Designing a minibinder for a putative zinc- or iron-chelating protein from Desulfobotulus

Target sequence: MTSHPALPALAELYALQEKTFHDFHSACAPGCALCCTRNVIITSLEAEYILSHINTETAEKISAAAKTDPALPRLHPSLSLNSMAALYMDGKNPPEDEADPSWWPCPLLDTSNKKCTVYTHRPMACRCMISKTRCDTSDAAEMEEVQVVLHTLFLQATEHLDAEGRSGNLLDLLMETSFPGSMNSSMPQNRKIPMLMIPPAFQQKLRPTLEEIHRIFNIASKK

Starting binder: MTDEETSRRVRAIYAAAPPERRARFPLPVLEQLMKFLVRVWRTQGHGRARRVTAEELLRILAAP

Modelled complex:
């Protein structure tokens, strides 16, 4: 019945990300799926967004993946991104999380055609993964330094919109959101941005983007 | 790149920087900020991201 009140703000943030990244050169295209691993972290707000846009066939695929092998190797974050930022700024070094690129494919990838079944509704982490060159000809995505900073900024903002929710592996959050209590959850709690992690050299350059993000946060404000 | 290696690279870049730049940007803050960015790049690259190289780290710190 009632949708999460931050969903319109999330949609605005996705639109801003698309506009901001539009002029970066990208070799990425549908059918390129090397980054569609099981190492994708999302927020519970994003899980709700995806689930409101998928069909029954896709939902059954997700459920089957979780039931077939609940111990399927995948990235389990120990901290939300903003919690990790807070620890770093407090002079601490958060623990490392295990991730392996061989943990492939993402449960949302249609392996027959190598296309994401929710491409137009993909989470922020996937939206920010663009590369100047084809990844199948190199070891990793090739990005400008400003893209790395923007990637971080948009992830911090996405979690901020979902400060009362959780972060977790894509599969775990999709299942927990669909069937509350179905996952033995150790997924970390989200929080608001404790500090924007922007290097000094980028602060002036990114000011217009920060102003738009602030406007979007005001849309999400509850009274 | 580990948090310790990131710290080492940042300290080297900071030591080579002009005094004016060092006075404006406290080393401990830069160390932790760069550890965060490297960690996010590694984890949010979906396992496809390589460790941030020293050259990539230098570009982030040296950007005008």
């Amino acid at each position: 019945m009632t949708s999460h009140p931050a969903l319109p703000a999330l949609a605005e943030l996705y639109a801003l990300q698309e506009k901001t990244f539009h002029d970066f050169h990208s070799a990425c295209a549908p059918g390129c799926a090397l980054c569609c691993t099981r190492n994708v972290i999302i927020t519970s707000l994003e899980a709700e967004y995806i689930l409101s846009h998928i069909n029954t066939e896709t939902a059954e695929k997700i459920s089957a993946a979780a039931k077939t092998d609940p111990a399927l190797p995948r990235l389990h974050p120990s901290l939300s991104l903003n919690s990790m930022a807070a620890l770093y700024m407090d002079g601490k070094n958060p623990p490392e999380d295990e991730a392996d690129p061989s943990w492939w494919p993402c449960p949302l990838l249609d392996t027959s055609n190598k296309k994401c079944t929710v491409y137009t509704h993909r989470p922020m982490a996937c939206r920010c993964m663009i590369s100047k060159t084809r990844c199948d000809t190199s070891d990793a995505a090739e990005m400008e330094e400003v893209q790395v900073v923007l990637h971080t900024l948009f992830l911090q903002a996405t979690e901020h919109l979902d400060a009362e929710g959780r972060s977790g592996n894509l599969l775990d959050l999709l299942m927990e959101t669909s069937f509350p209590g179905s996952m033995n959850s150790s997924m970390p709690q989200n929080r608001k941005i404790p500090m924007l992690m922007i290097p000094p050299a980028f602060q002036q350059k990114l000011r217009p983007t920060l102003e738009e993000i602030h406007r979007i946060f005001n849309i999400a404000s509850k009274k | 790149m580990t948090d310790e290696e990131t710290s080492r690279r940042v300290r080297a870049i900071y030591a080579a920087a002009p005094p004016e730049r060092r006075a404006r940007f406290p080393l401990p803050v830069l160390e932790q900020l760069m550890k965060f960015l490297v960690r996010v790049w590694r984890t949010q690259g979906h396992g496809r991201a390589r460790r941030v190289t020293a050259e990539e780290l230098l570009r982030i710190l040296a950007a005008p």

All structures here are computed, and every verdict on binding is a prediction drawn from a modelled interface, not a measurement.

Problem: Binder R39, in helix 3, touches target M84, hydrogen-bonds to Y88 and the backbone of P94 and P95, and forms a salt bridge with E96. What does the swap R39L do?

Solution: Predicted binding is weaker, so the starting binder remains the working design. Leucine keeps only M84. The likely cost is the polar network, which a hydrocarbon side chain cannot supply.

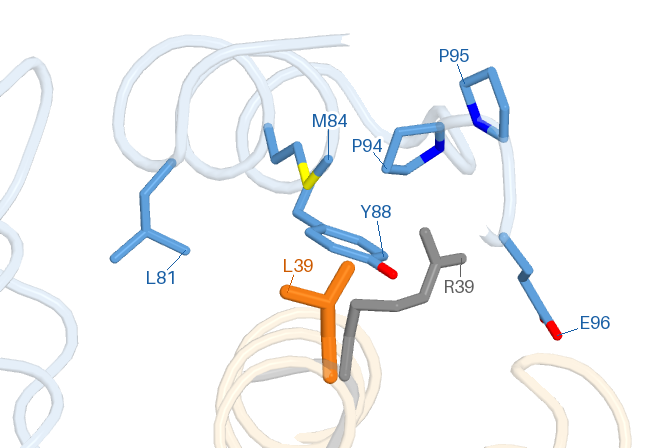
R39L with target M84, Y88, P94, P95 and E96, showing the old side chain in gray, the new in orange and target residues in blue. These views use one predicted model apiece and draw its polar contacts as dashes; the description keeps to bonds found in a majority of the models.

Problem: In the binder's loops, A17 has no lasting target contact and F25 rests against target P200. How does a design with A17W and F25Y fare?

Solution: The modelled interface improves, and both swaps enter the working design. W17 makes no lasting contact, Y25 still meets P200, and binder D3 no longer sits near the like-charged target E96. The contacts offer little explanation, and neither swap can be credited alone.

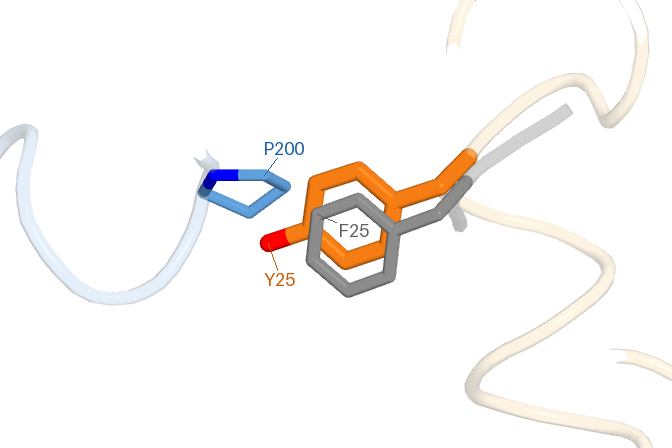
F25Y beside target P200.

Problem: Binder loop residue R48 touches target L34 and shares a backbone hydrogen bond with A141. What follows from R48P?

Solution: Predicted binding is about the same, and the swap is set aside. Proline holds no steady contact, suggesting that arginine's contacts here are dispensable.

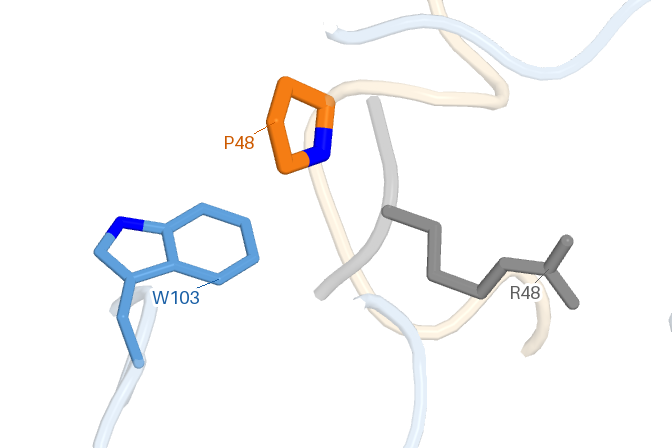
R48P with target W103, the old binder superimposed on the new pose.

Problem: Next door in the loop, binder G47 only grazes target P101. What about G47T?

Solution: The modelled interface is no better or worse, so glycine stays. Threonine reaches target L34 and C35, but this added contact apparently counts for little.

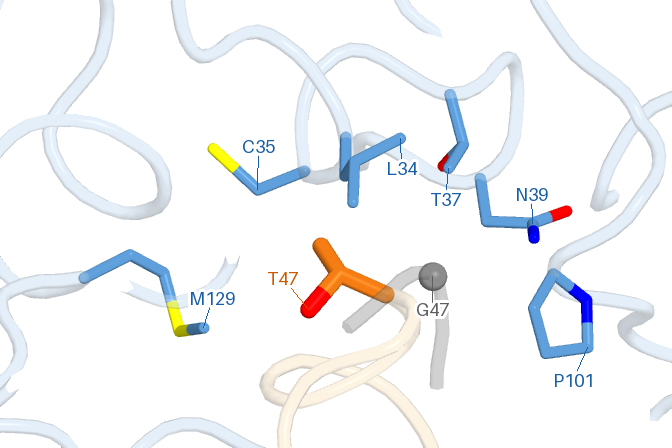
G47T near target L34, C35 and P101.

Problem: Binder R50, in the same loop, brushes target A140 and A141. Does R50L matter?

Solution: Predicted binding hardly moves, and the working design stands. Leucine has no regular partner. Binder helix 3 picks up target I41, L81 and I198 while R48 loses its backbone bond, changes that may offset each other.

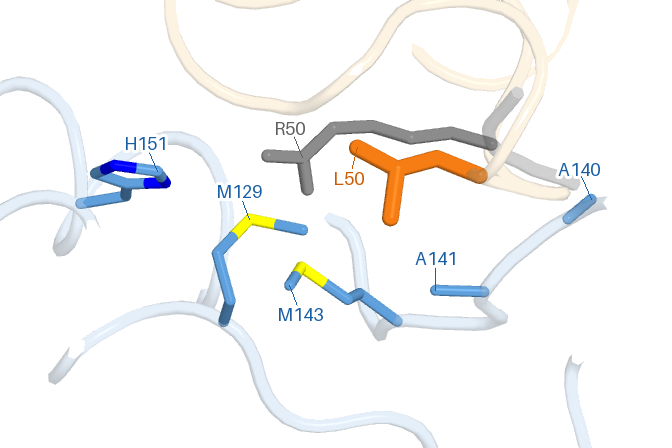
R50L near target A140 and A141.

Problem: What happens when R48A trims the binder arginine that meets target L34 and A141?

Solution: The modelled interface holds level, and the swap is not kept. Alanine loses both contacts, while binder V40 gains target L81. As with proline, the arginine seems unnecessary.

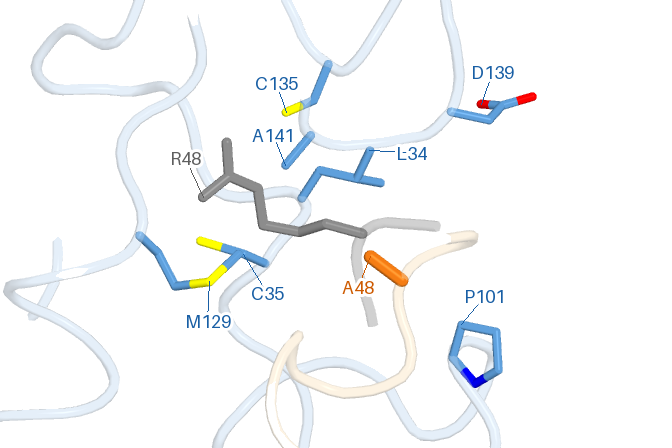
R48A near target L34 and A141.

Problem: How does R50Q, which is polar but uncharged, compare with binder R50 and its light touch on target A140 and A141?

Solution: Predicted binding is essentially unchanged, so R50 stays. Glutamine skims the same alanines. Together with the leucine result, this suggests that charge matters little here.

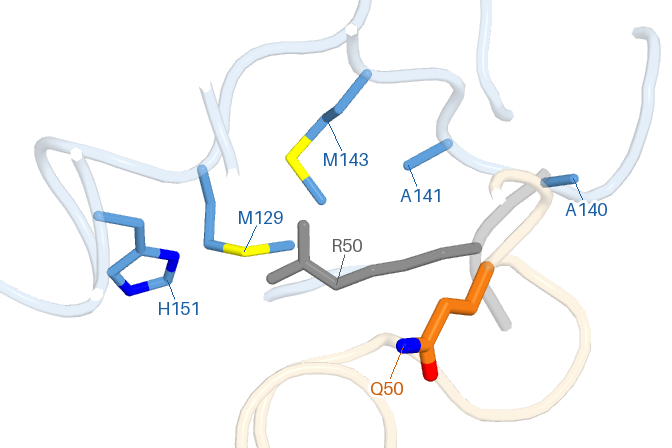
R50Q near target A140 and A141.

Problem: Binder F36, in helix 3, nestles among target L81, M84, A85, Y88, T152 and M197, while loop residue A49 grazes A140 and A141. What do F36I and A49Y do together?

Solution: The modelled interface deteriorates, and both are dropped. Isoleucine loses L81, M84 and T152, and tyrosine only brushes D139, A140 and A141. An underfilled hydrophobic pocket is a plausible cause, though this design cannot separate the swaps.

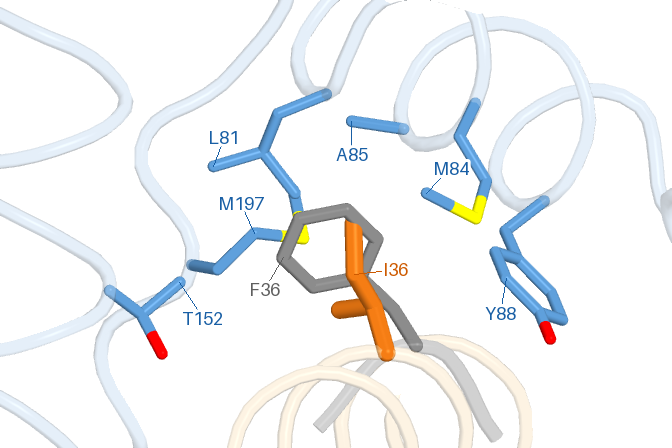
F36I among target L81, M84, A85, Y88, T152 and M197.

Problem: Binder L37, also in helix 3, lies against target T152 and P199. What is the effect of L37K?

Solution: Leucine stays, because predicted binding is weaker with lysine. K37 still touches P199 and hydrogen-bonds to T152 and the M197 backbone. Those bonds probably fail to repay the cost of drawing a charge out of water into a largely nonpolar patch.

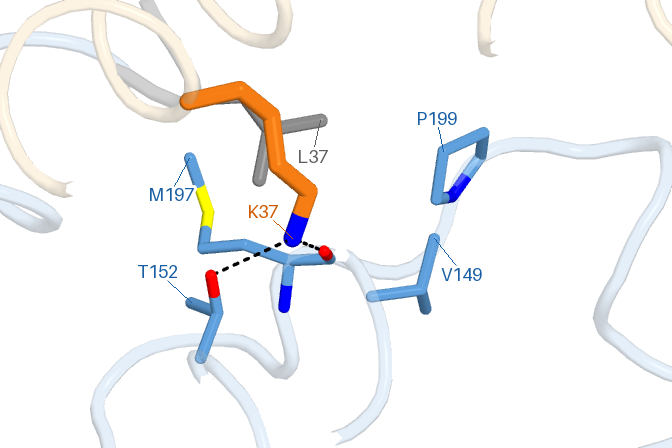
L37K with target T152, M197 and P199.

Problem: One helical turn along, binder W41 contacts target M143 and V148. How does W41R fare?

Solution: The modelled interface is about as good as before, and the swap is not adopted. Arginine loses M143 but keeps V148, perhaps because its long aliphatic stem can partly stand in for the ring.

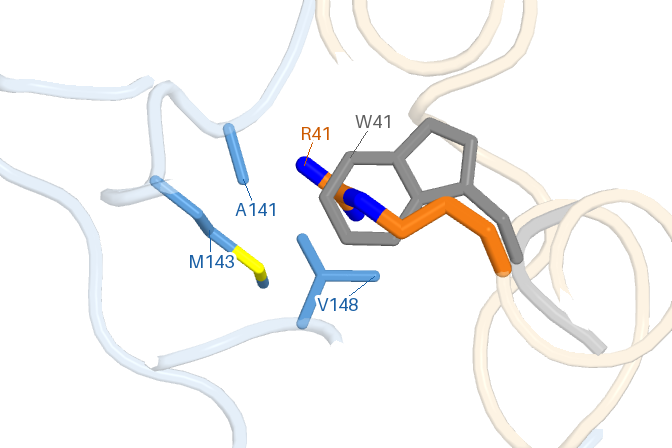
W41R with target M143 and V148.

Problem: Binder G47 still makes only a glancing contact with target P101. What does G47P bring?

Solution: Predicted binding is stronger, and proline joins the working design. It sits against target C35, T37 and P101, while binder V40, W41 and Q44 gain L81, H151 and I41, respectively. Since threonine added contacts without benefit, proline may help through its particular shape or by stiffening the loop.

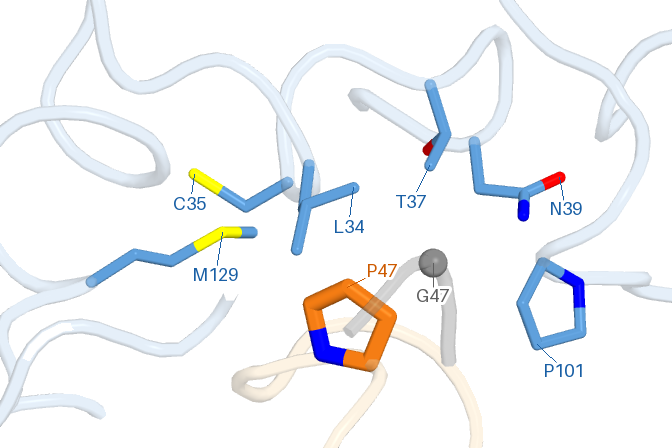
G47P with target C35, T37 and P101.

Problem: Binder G45, just past helix 3, lightly touches target M129. What comes of G45E?

Solution: The modelled interface deteriorates, so glycine is retained. Glutamate presses against M129, as does binder W41, but H46 loses that contact and D3 loses target Y88 and N93. The charged side chain may displace its neighbor, or the turn may need glycine's backbone freedom.

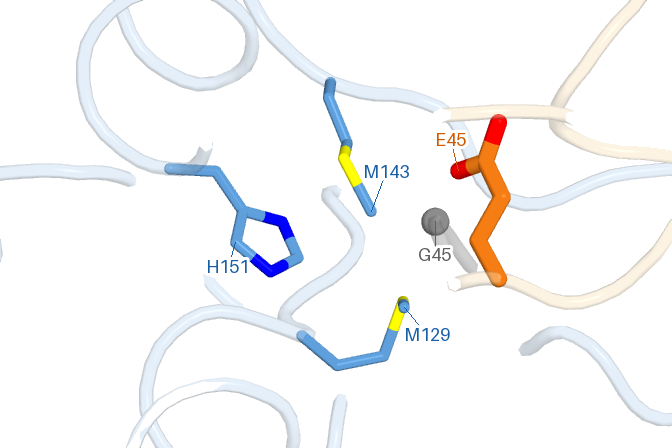
G45E near target M129, M143 and H151.

Problem: In the loop, binder A49 now skims target A141 and M143. Does A49K change anything?

Solution: Predicted binding is much the same, and alanine stays. Lysine makes fuller contact with both residues, which suggests room here but little to gain.

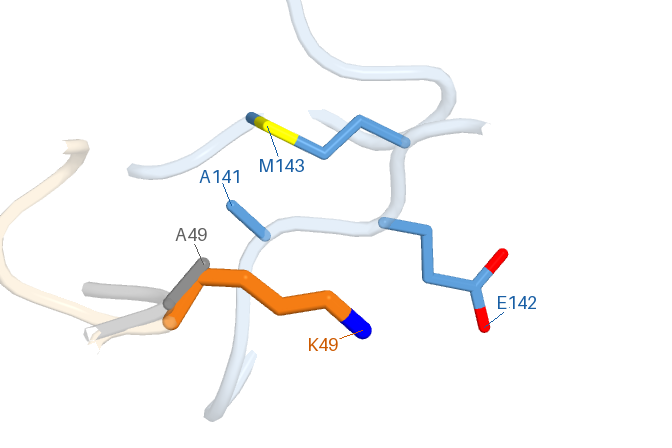
A49K near target A141, E142 and M143.

Problem: Binder R39 touches target M84 and E96 and hydrogen-bonds to Y88 and the P94 and P95 backbone. What does the bulkier R39W do?

Solution: With tryptophan, predicted binding is weaker, and the swap is discarded. The ring meets L81, M84 and Y88, but arginine's hydrogen bonds vanish, as does the one from binder K35 to target N93. As with leucine, nonpolar contact seems a poor substitute.

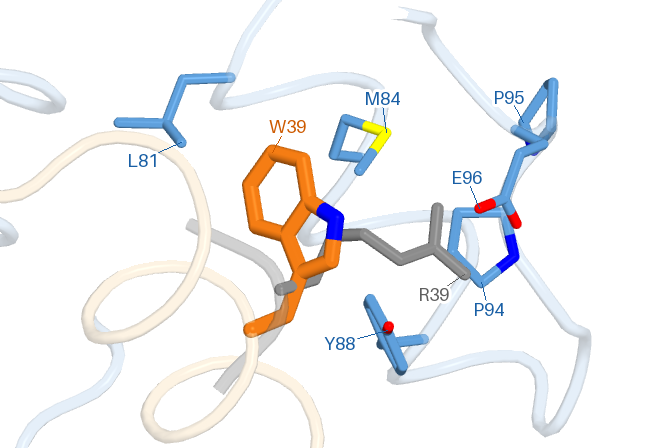
R39W with target L81, M84, Y88, P94, P95 and E96.

Problem: Binder Q32, in helix 3, touches target Y88 and G91 and hydrogen-bonds to the backbone of Y88 and K92. What results from Q32A?

Solution: The modelled interface improves, and the working design takes the swap. Alanine gives up the hydrogen bonds and rests against Y88 and M89, while binder V29 gains M89 and F36 gains Q156. A small side chain may let the helix settle more snugly, even though D3 is again near target E96.

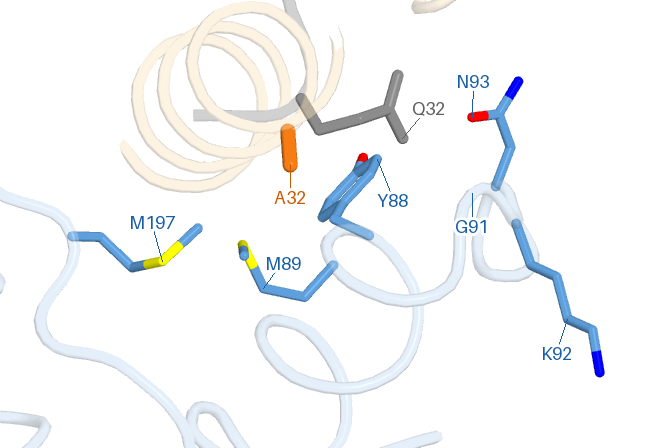
Q32A near target Y88, M89, G91 and K92.

Problem: Binder L57, in helix 4, contacts target V148. How does L57F compare?

Solution: Predicted binding stays level, so leucine remains. Phenylalanine adds target E145 and V149, but binder L33 loses P199, possibly cancelling the gain.

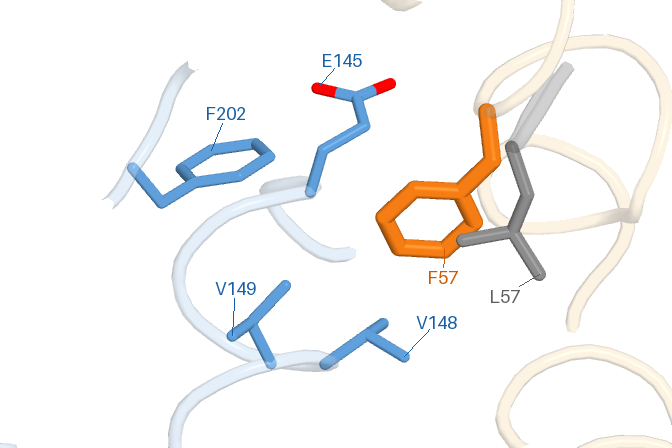
L57F with target E145, V148 and V149.

The best design overall carries A17W, F25Y, Q32A and G47P. Its predicted binding is far stronger than the starting binder's, and its interface is modelled with confidence.

Final binder: MTDEETSRRVRAIYAAWPPERRARYPLPVLEALMKFLVRVWRTQGHPRARRVTAEELLRILAAP

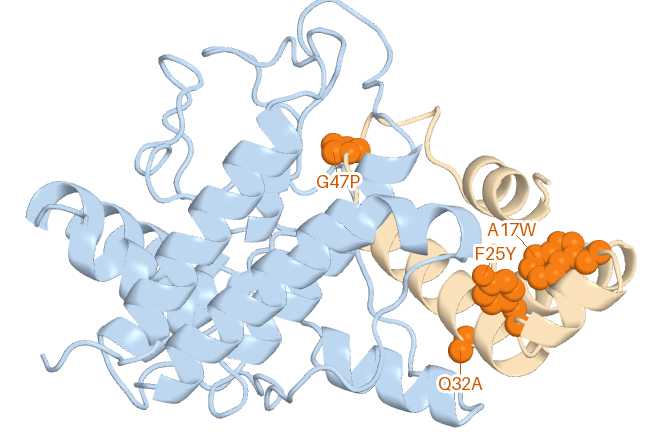
The final complex, with the target pale blue, the binder pale orange and side chains that differ from the start as orange spheres.

The predictions favor a binder whose helix 3 carries the interface. That means a small residue at 32 against target Y88 and M89, a nonpolar one at 37 against T152 and P199, and arginine at 39 to bond with Y88, P94, P95 and E96. Phenylalanine at 36 fills the pocket around L81 and M84, though it was never changed alone. In the following loop they favor glycine at 45 and proline at 47, beside target C35 and P101. W17 and Y25 are supported only as a pair, while positions 41, 48, 49, 50 and 57 tolerate the alternatives tried.

The models argue against hydrophobic replacements for binder R39, lysine at 37, glutamate at 45, and F36I combined with A49Y. They also caution against chasing extra contacts or hydrogen bonds for their own sake: on this target, the predictions favor side chains whose size and chemistry suit the site.